Reading an antibody interface on a HAD family hydrolase

The target is a HAD family hydrolase from Burkholderiaceae: MSIKGILFDAYGTLCDIRDKRRPFAKLVQASPDRQRARDLVMTRPFDLREAAREFDVDGVDLDVLEDDLAAELASIELFEEVSEVLKHLRAGGLRLGVVSNLAQPYAEPLLRLLPFDLDAYAWSFSVGSLKPDSAIFTAALDMLDLSPDEILMVGDTFDADYEGARKSGMHALHLDREGVSERPVPTIMTLRKLTDYAPG

The starting antibody Fv, with heavy (H:) and light (L:) chains each numbered sequentially, is: VH: QVQLQESGPGLVKPSQTLSLTCSFSGFSSSPSPLDVGWIRQPSGKGLEWLAYIDDDDNKLYNPSLKSRLTISKDTSKNQVSLKITSVTAADTAVYFCARVKVTGIGYWGQGTLVTVSS VL: DIQMTQSTSSLSASVGDRVTITCRASQRIDRYLAWYQQKPGKAVKLLIYYASNLQSGVPSRFSGSGSGTDYTLTISSLQQEDFATYFCQQWFSNPRTFGQGTKLEIK

Computed backbone of the complex, before any changes:
């Protein structure tokens, strides 16, 4: 069985936030019911102010948090190899997608950076489910119209990405850009290795 | 297509350092990486993985031999080198260099025999 | 280290036979297993990667299967050029160990 599609995690895998301000984390920390806020912040399509209302947050300056968000979003960049690798994989006939746990405002900046529109986007805030839960992986499978054994999941978060994909029947590679992991699993340090899956 | 060729001394005396060179040609580097590994096969025995180096100079060694092994790459010469210090008769083998891919060893050199003998 | 065991060191067969060669890992390797063919005087050749994927240019009479710890290489109708030594290799973790090999000989 050959690999016909590749799913990527977004942040830490395809792109990075260069100016981390963590406005949604600050909002969750300021919430009266932090557990509820943690459960919802990435499983509902909230912008910052909608999340603040839903979590009943008082005692924070939302204008400051909005400035923090704007700074973070403006600082998002693809990792250096990403654009060239994605183009190579597309030219080799592979279907490509994203599976990401994220708050809604972080989706659009990534989409603007990609060299082309991918075949699938499974956002946790849209699906209502987080990696490693099967529902978000099932949504990605449906969008790619591929069976799990034809898909390779690549991401930098071991439990959410590697273990989640393996439990859903997909192939997986752990991405460790810093080279610090000694986990006994197939590991790569750069997405350039994925060109091994493209024809010629 | 990539072509790989090993070169080595043929004969090395015990306690000396064994130096091997893998020369490669016919490879386009962008965007596909050229990762190179070394494998050896003692006479009448199985294959033993030794070391690996990628395009970014990341290195991985067989832990049982790590203290004696050094792998390096010279991209200007299209060469990868392997050194094994303090050799003994147990290091007598055919040594292969190979193109390593995420999925396995995609292409092997022909191998070069190295004998450790006084 | 993950030990790879090919319990049969030598196997005799005739042209046209169906041949199965086995390989067992000392722990689960999640199909990160390759098969190689070695002939005297020739470069080692990758046959199968990812337990079941046929390498480009390899005849379709070769196939691989298995999961967990137990893997097989099958030659559906043996040809004269298939007499060789066959190795499995795991590349689940470092060091990427090999089986001891199975020599396939003319009966």
């Amino acid at each position: 069985m050959s690999i016909k599609g590749i799913l990527f995690d977004a942040y830490g895998t395809l792109c990075d936030i260069r100016d981390k301000r963590r406005p949604f984390a600050k909002l969750v920390q300021a919430s009266p019911d932090r557990q509820r806020a943690r459960d919802l912040v990435m499983t509902r399509p909230f912008d910052l102010r909608e999340a603040a209302r839903e979590f009943d947050v008082d005692g924070v300056d939302l204008d400051v948090l909005e400035d923090d968000l704007a700074a973070e979003l403006a600082s998002i960049e693809l990792f250096e190899e990403v654009s060239e690798v994605l183009k190579h994989l597309r030219a080799g006939g592979l279907r490509l997608g994203v599976v990401s746990n994220l708050a809604q405002p972080y989706a659009e900046p990534l989409l603007r950076l990609l060299p082309f529109d991918l075949d699938a986007y499974a956002w946790s805030f849209s699906v209502g489910s987080l990696k490693p839960d099967s529902a978000i992986f099932t949504a990605a499978l449906d969008m790619l119209d591929l069976s799990p054994d034809e898909i390779l999941m690549v991401g930098d978060t071991f439990d959410a990405d590697y273990e989640g994909a393996r439990k859903s029947g997909m192939h997986a590679l752990h991405l460790d850009r810093e080279g610090v992991s000694e986990r006994p699993v197939p590991t790569i340090m750069t997405l350039r290795k994925l060109t091994d899956y493209a024809p010629g | 297509q990539v072509q790989l060729q090993e070169s080595g001394p043929g004969l090395v005396k015990p306690s000396q350092t064994l130096s091997l060179t893998c020369s490669f040609s016919g490879f386009s580097s962008s965007p596909s990486p050229l990762d190179v590994g070394w494998i050896r096969q003692p006479s009448g025995k199985g294959l033993e993985w030794l070391a690996y180096i990628d395009d970014d100079d990341n290195k991985l060694y067989n832990p049982s031999l790590k203290s004696r092994l050094t792998i390096s790459k010279d991209t200007s010469k299209n060469q990868v080198s392997l050194k094994i210090t303090s050799v003994t008769a147990a290091d007598t083998a055919v040594y292969f260099c190979a193109r390593v891919k995420v999925t396995g060893i995609g292409y092997w050199g022909q191998g070069t025999l190295v004998t450790v003998s006084s | 280290d993950i030990q790879m065991t090919q319990s049969t060191s030598s196997l005799s067969a005739s042209v046209g036979d169906r041949v199965t060669i086995t390989c067992r890992a000392s722990q689960r390797i999640d199909r990160y297993l390759a098969w190689y063919q070695q002939k005297p005087g020739k470069a080692v050749k990758l046959l199968i990667y990812y337990a079941s994927n046929l390498q480009s240019g390899v005849p379709s009479r070769f196939s691989g299967s298995g999961s967990g710890t137990d893997y097989t290489l099958t030659i559906s109708s043996l040809q004269q050029e298939d007499f060789a030594t066959y190795f499995c290799q795991q590349w689940f973790s470092n060091p990427r160990t090999f089986g001891q090999g199975t020599k396939l000989e003319i009966k």

Every structure and every effect of an edit described here comes from computational prediction, not from measurement.

What does H:P31K do to the starting design, our first parent? The proline sits in CDR-H1 and rests against E84 and H88 on a target helix.

Prediction: The design ranks far lower, and the parent stays. The lysine cannot be placed reliably. A long, flexible side chain is probably a poor substitute for a compact ring that both fits the helix and stiffens its own loop.

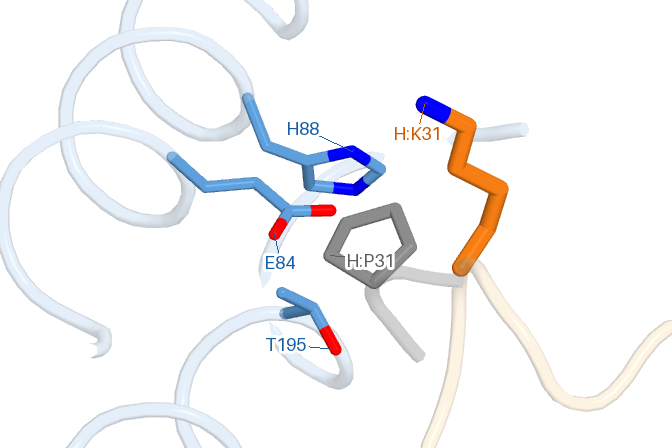
H:P31K is shown with target E84, H88 and T195, with the old side chain in gray, the new one in orange and target residues in blue. Each close-up shows one of several predicted models, with close polar atoms joined by dashes; the text counts only contacts that most of the models share.

What about L:S52N, in CDR-L2, where the serine only grazes target M1?

Prediction: The edit is predicted to be harmless, ranking about level with the parent, and is not carried forward. The asparagine forms a hydrogen bond to the backbone of target M1. A bond to a chain end, which is often mobile and exposed to water, may be worth little.

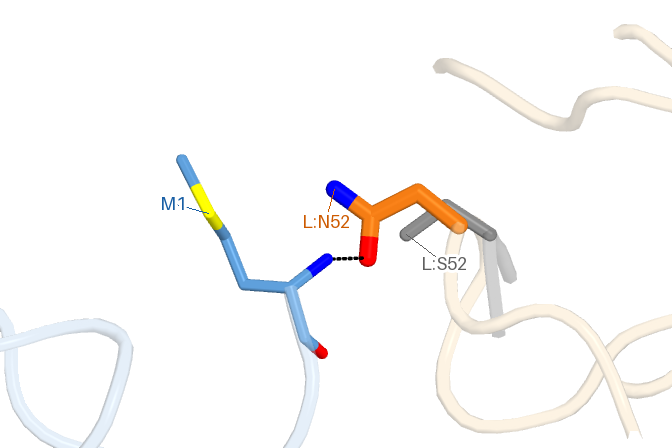
L:S52N is shown beside target M1.

How does H:P31N fare, putting a small, neutral amide where the proline meets target E84 and H88?

Prediction: It comes out behind the parent, with no dependable picture of its contacts. Since a neutral replacement also loses, lysine's charge is unlikely to be the whole explanation, and the proline's own shape seems to matter.

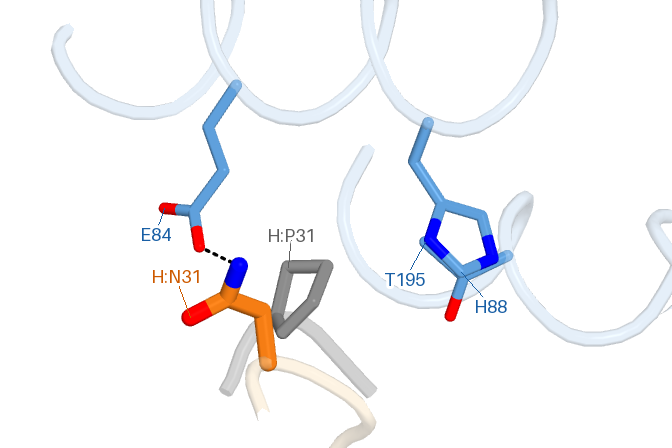
H:P31N is shown with target E84, H88 and T195.

What follows from L:Y32M? This CDR-L1 tyrosine hydrogen-bonds to the backbone of target A172 and lies against target P186.

Prediction: The edit is computed to be strongly unfavorable, and the binding arrangement becomes uncertain. Methionine is hydrophobic, but it has neither a hydroxyl for the backbone nor a flat ring for the proline, and either loss could contribute.

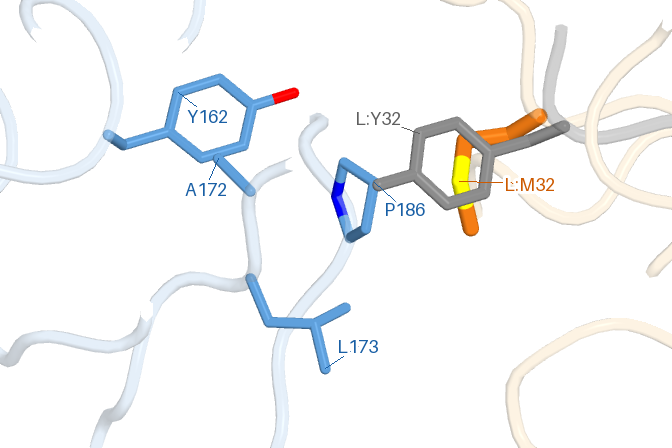
L:Y32M is shown with target Y162, A172, L173 and P186.

And L:Y50V? Here the tyrosine belongs to CDR-L2 and leans on H171, in a target strand.

Prediction: This design ranks higher and becomes the parent. Valine still touches target H171, while the contacts around it shift. L:R28 gains a salt bridge to target E163, L:R31 reaches target H171, and L:N53 gives up its hydrogen bond to the target M1 backbone while settling against target S2. The smaller side chain may let the light chain seat itself more comfortably.

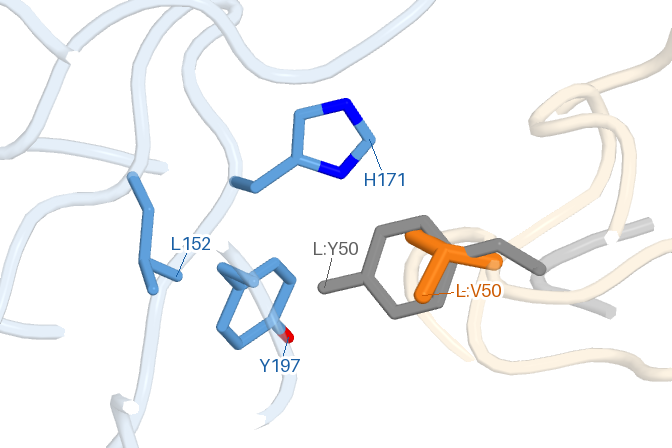
L:Y50V is shown with target L152, H171 and Y197.

What happens with H:D56L, which replaces a CDR-H2 aspartate that just brushes target T190?

Prediction: The design falls far behind the parent, and the leucine's position is unresolved. The faint original contact does not explain so large a drop. The aspartate may support the loop's shape, or suit the positive charge around target R192.

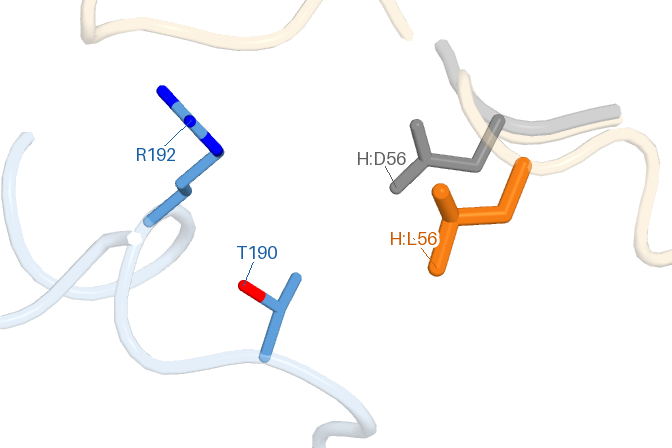
H:D56L is shown with target T190 and R192.

Where does H:V102Y land? This CDR-H3 valine nestles among target L173, K193, D196 and Y197, and its backbone hydrogen-bonds to D196.

Prediction: The edit is predicted to weaken binding greatly. No trustworthy arrangement emerges, but a plausible reading is that a space suited to a short, branched side chain cannot take an aromatic ring in the same way.

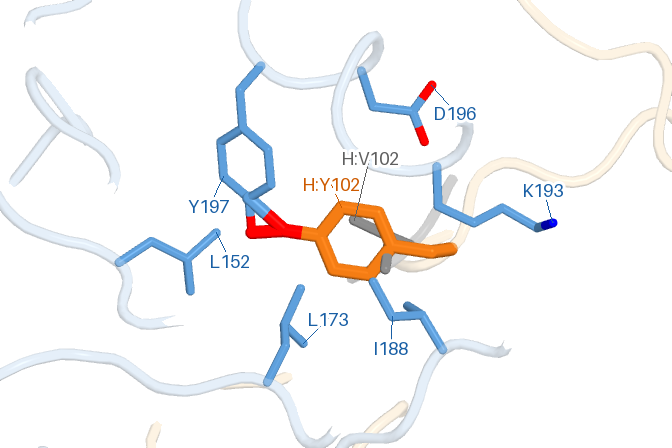
H:V102Y is shown with target residues including L173, K193, D196 and Y197.

What is the effect of H:D54F, at a CDR-H2 aspartate that forms a salt bridge with target K193?

Prediction: It ranks far lower, and its contacts cannot be read with confidence. Phenylalanine cannot pair with the lysine's charge, so the likely cost is a lost salt bridge together with a bulky, oily group in a polar site.

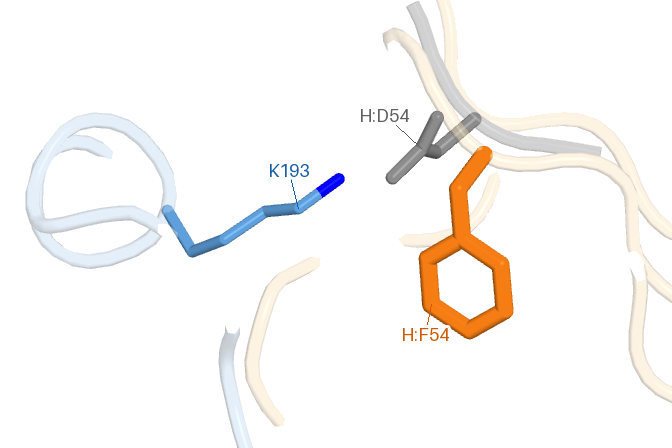
H:D54F is shown laid onto the parent's pose, beside target K193.

How about H:D35E? This CDR-H1 aspartate also makes a salt bridge with target K193, and glutamate carries the same charge on a side chain one carbon longer.

Prediction: The edit is predicted to be very harmful, leaving the complex poorly defined. Charge alone is apparently not enough. The extra length probably puts the carboxylate out of position or crowds its neighbors.

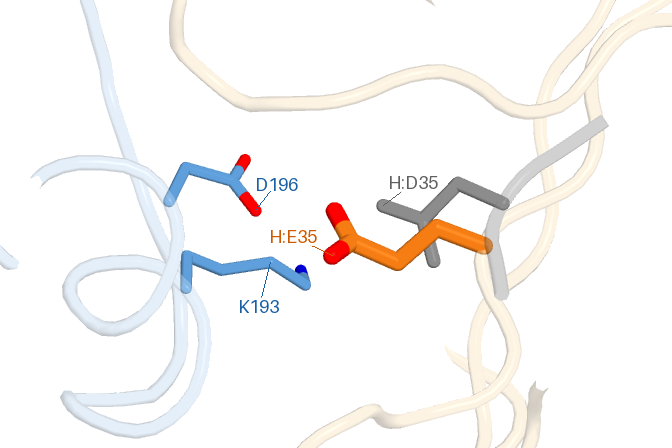
H:D35E is shown with target K193 and D196.

What comes of L:N53R? In the parent, this CDR-L2 asparagine touches target S2 and hydrogen-bonds to the backbone of target I3.

Prediction: The design comes out far behind, with no reliable placement for the arginine. A short amide can meet a backbone at close range, and a long, charged side chain probably cannot reproduce that geometry.

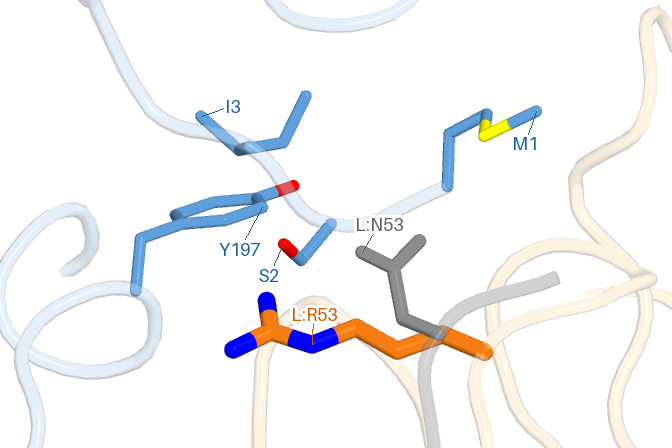
L:N53R is shown with target M1, S2, I3 and Y197.

What does adding a hydroxyl do in L:F92Y? The CDR-L3 phenylalanine lies along the target loop formed by P184, V185 and P186.

Prediction: The design ranks lower. Tyrosine keeps those contacts and adds a hydrogen bond to the backbone of target P184, so the contacts do not account for the loss. One possibility is that the new bond fails to repay the cost of taking the hydroxyl out of water.

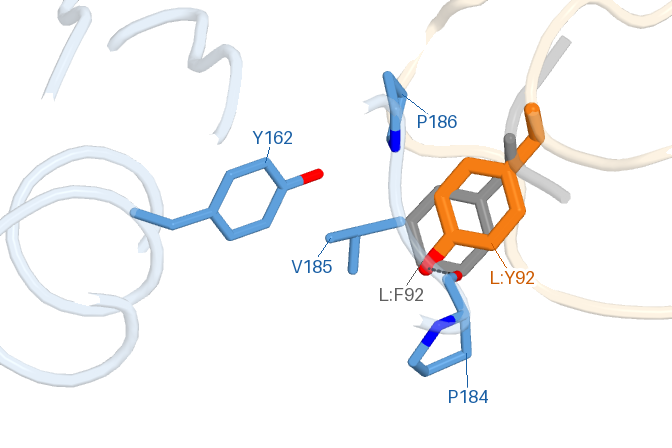
L:F92Y is shown with target Y162, P184, V185 and P186.

How does L:R31N compare with the parent? This CDR-L1 arginine has rested against target H171 since L:Y50V was introduced.

Prediction: The edit is computed to be favorable and joins L:Y50V in the new parent. The asparagine only skims target R166 and H171, and elsewhere H:V102 loses its packing against target D196. Extra contact is therefore not the explanation. Removing a positive charge near target R166 may relieve repulsion.

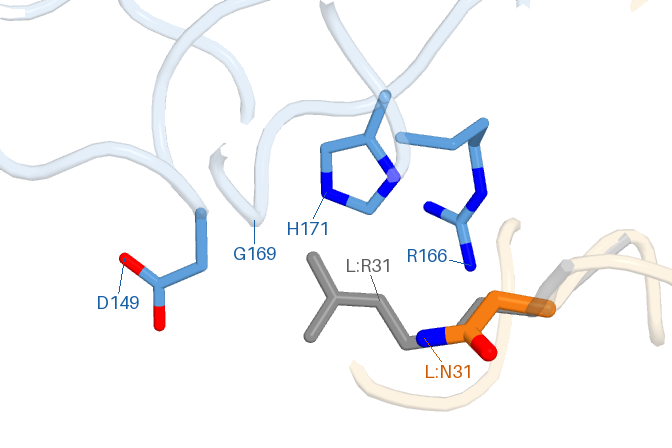
L:R31N is shown with target D149, R166, G169 and H171.

What should we expect of H:V102F? The valine now touches target L173, K193 and Y197 and retains its backbone hydrogen bond to target D196.

Prediction: It ranks far below the parent. Phenylalanine preserves the backbone bond and the contact with target L173, but trades target K193 and Y197 for P186 and I188. The ring seems to be pushed away from the helix that valine fits against. With tyrosine also far behind, bulk is a likelier cause than the hydroxyl.

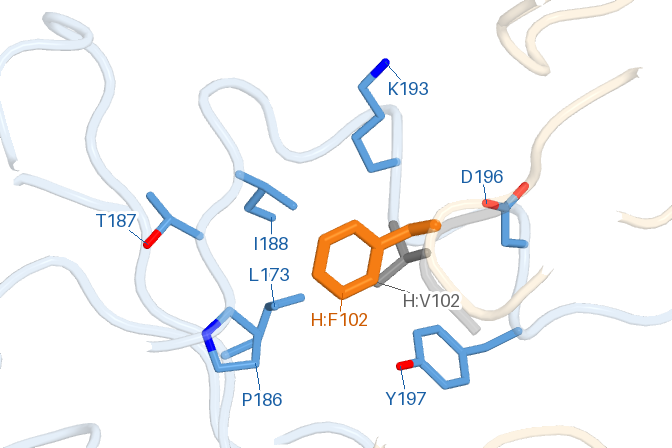
H:V102F is shown with target residues including L173, P186, I188, K193, D196 and Y197.

What about a negative charge in CDR-H1, through H:P31D? In the current parent the proline contacts target E84, H88 and T195.

Prediction: The edit is predicted to weaken binding. Aspartate finds no lasting contact with the target, and its neighbors suffer too: H:S30 loses a hydrogen bond to target E84, and H:P33 comes away from target R192 and K193. Repulsion from E84 may contribute, but positive, neutral and negative replacements all lose, which suggests that the proline holds this stretch of loop in place.

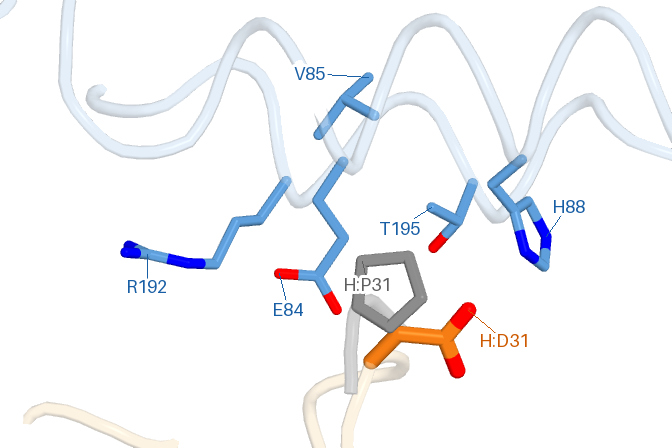
H:P31D is shown with target E84, V85, H88, R192 and T195.

What does L:W91N do, exchanging a CDR-L3 tryptophan that scarcely reaches target P186 for a small polar residue?

Prediction: The design comes out far ahead, and the edit is kept. Asparagine likewise makes only glancing contact with target P186. Elsewhere, L:N31 settles against target H171 and L:S52 gains a hydrogen bond to the target M1 backbone, while L:N53 loses one to the target S2 backbone. These modest shifts do not clearly explain so large a gain. Removing the bulky ring may give the neighboring loops room to adjust.

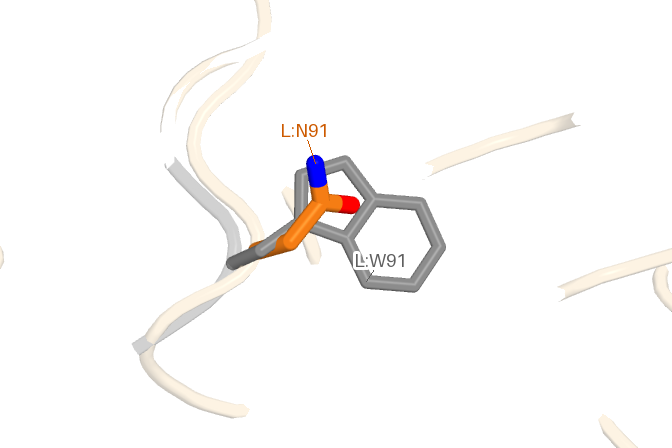
L:W91N is shown alone, with no target residue close enough to be drawn.

The best design overall carries L:Y50V, L:R31N and L:W91N, and it ranks far higher than the start, with a confidently predicted interface. Its sequence is: VH: QVQLQESGPGLVKPSQTLSLTCSFSGFSSSPSPLDVGWIRQPSGKGLEWLAYIDDDDNKLYNPSLKSRLTISKDTSKNQVSLKITSVTAADTAVYFCARVKVTGIGYWGQGTLVTVSS VL: DIQMTQSTSSLSASVGDRVTITCRASQRIDNYLAWYQQKPGKAVKLLIYVASNLQSGVPSRFSGSGSGTDYTLTISSLQQEDFATYFCQQNFSNPRTFGQGTKLEIK

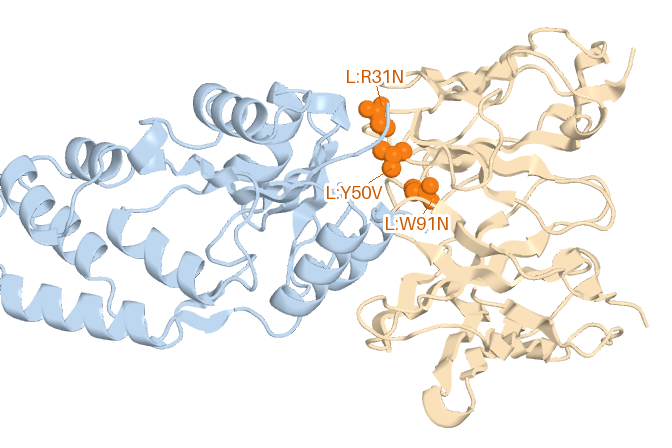
The whole final complex is shown with the target in pale blue, the binder in pale orange and the side chains that differ from the start as orange spheres.

So what does this target want from a binder? On the heavy chain, the predictions favor short acidic side chains at H:D35 and H:D54, both paired with target K193, which also hydrogen-bonds to H:Y52. They favor proline at H:P31 against target E84 and H88, and a compact hydrophobic residue at H:V102 against target L173 and Y197. Aspartate is also preferred to leucine at H:D56, despite its slight contact.

On the light chain, the predictions favor the ring and hydroxyl of L:Y32 at target P186 and A172, the plain aromatic ring of L:F92 along target P184 to P186, and the short amide of L:N53 beside the target's N terminus. Around these, smaller residues rank higher: valine at L:V50, and asparagine at L:N31 and L:N91.

The predictions argue against aromatic bulk at H:V102, replacing H:P31, lengthening H:D35, making H:D54 or H:D56 hydrophobic, and placing arginine at L:N31 or L:N53. They also give no reason to keep an edit merely because it adds a hydrogen bond, since neither L:S52N nor L:F92Y comes out ahead.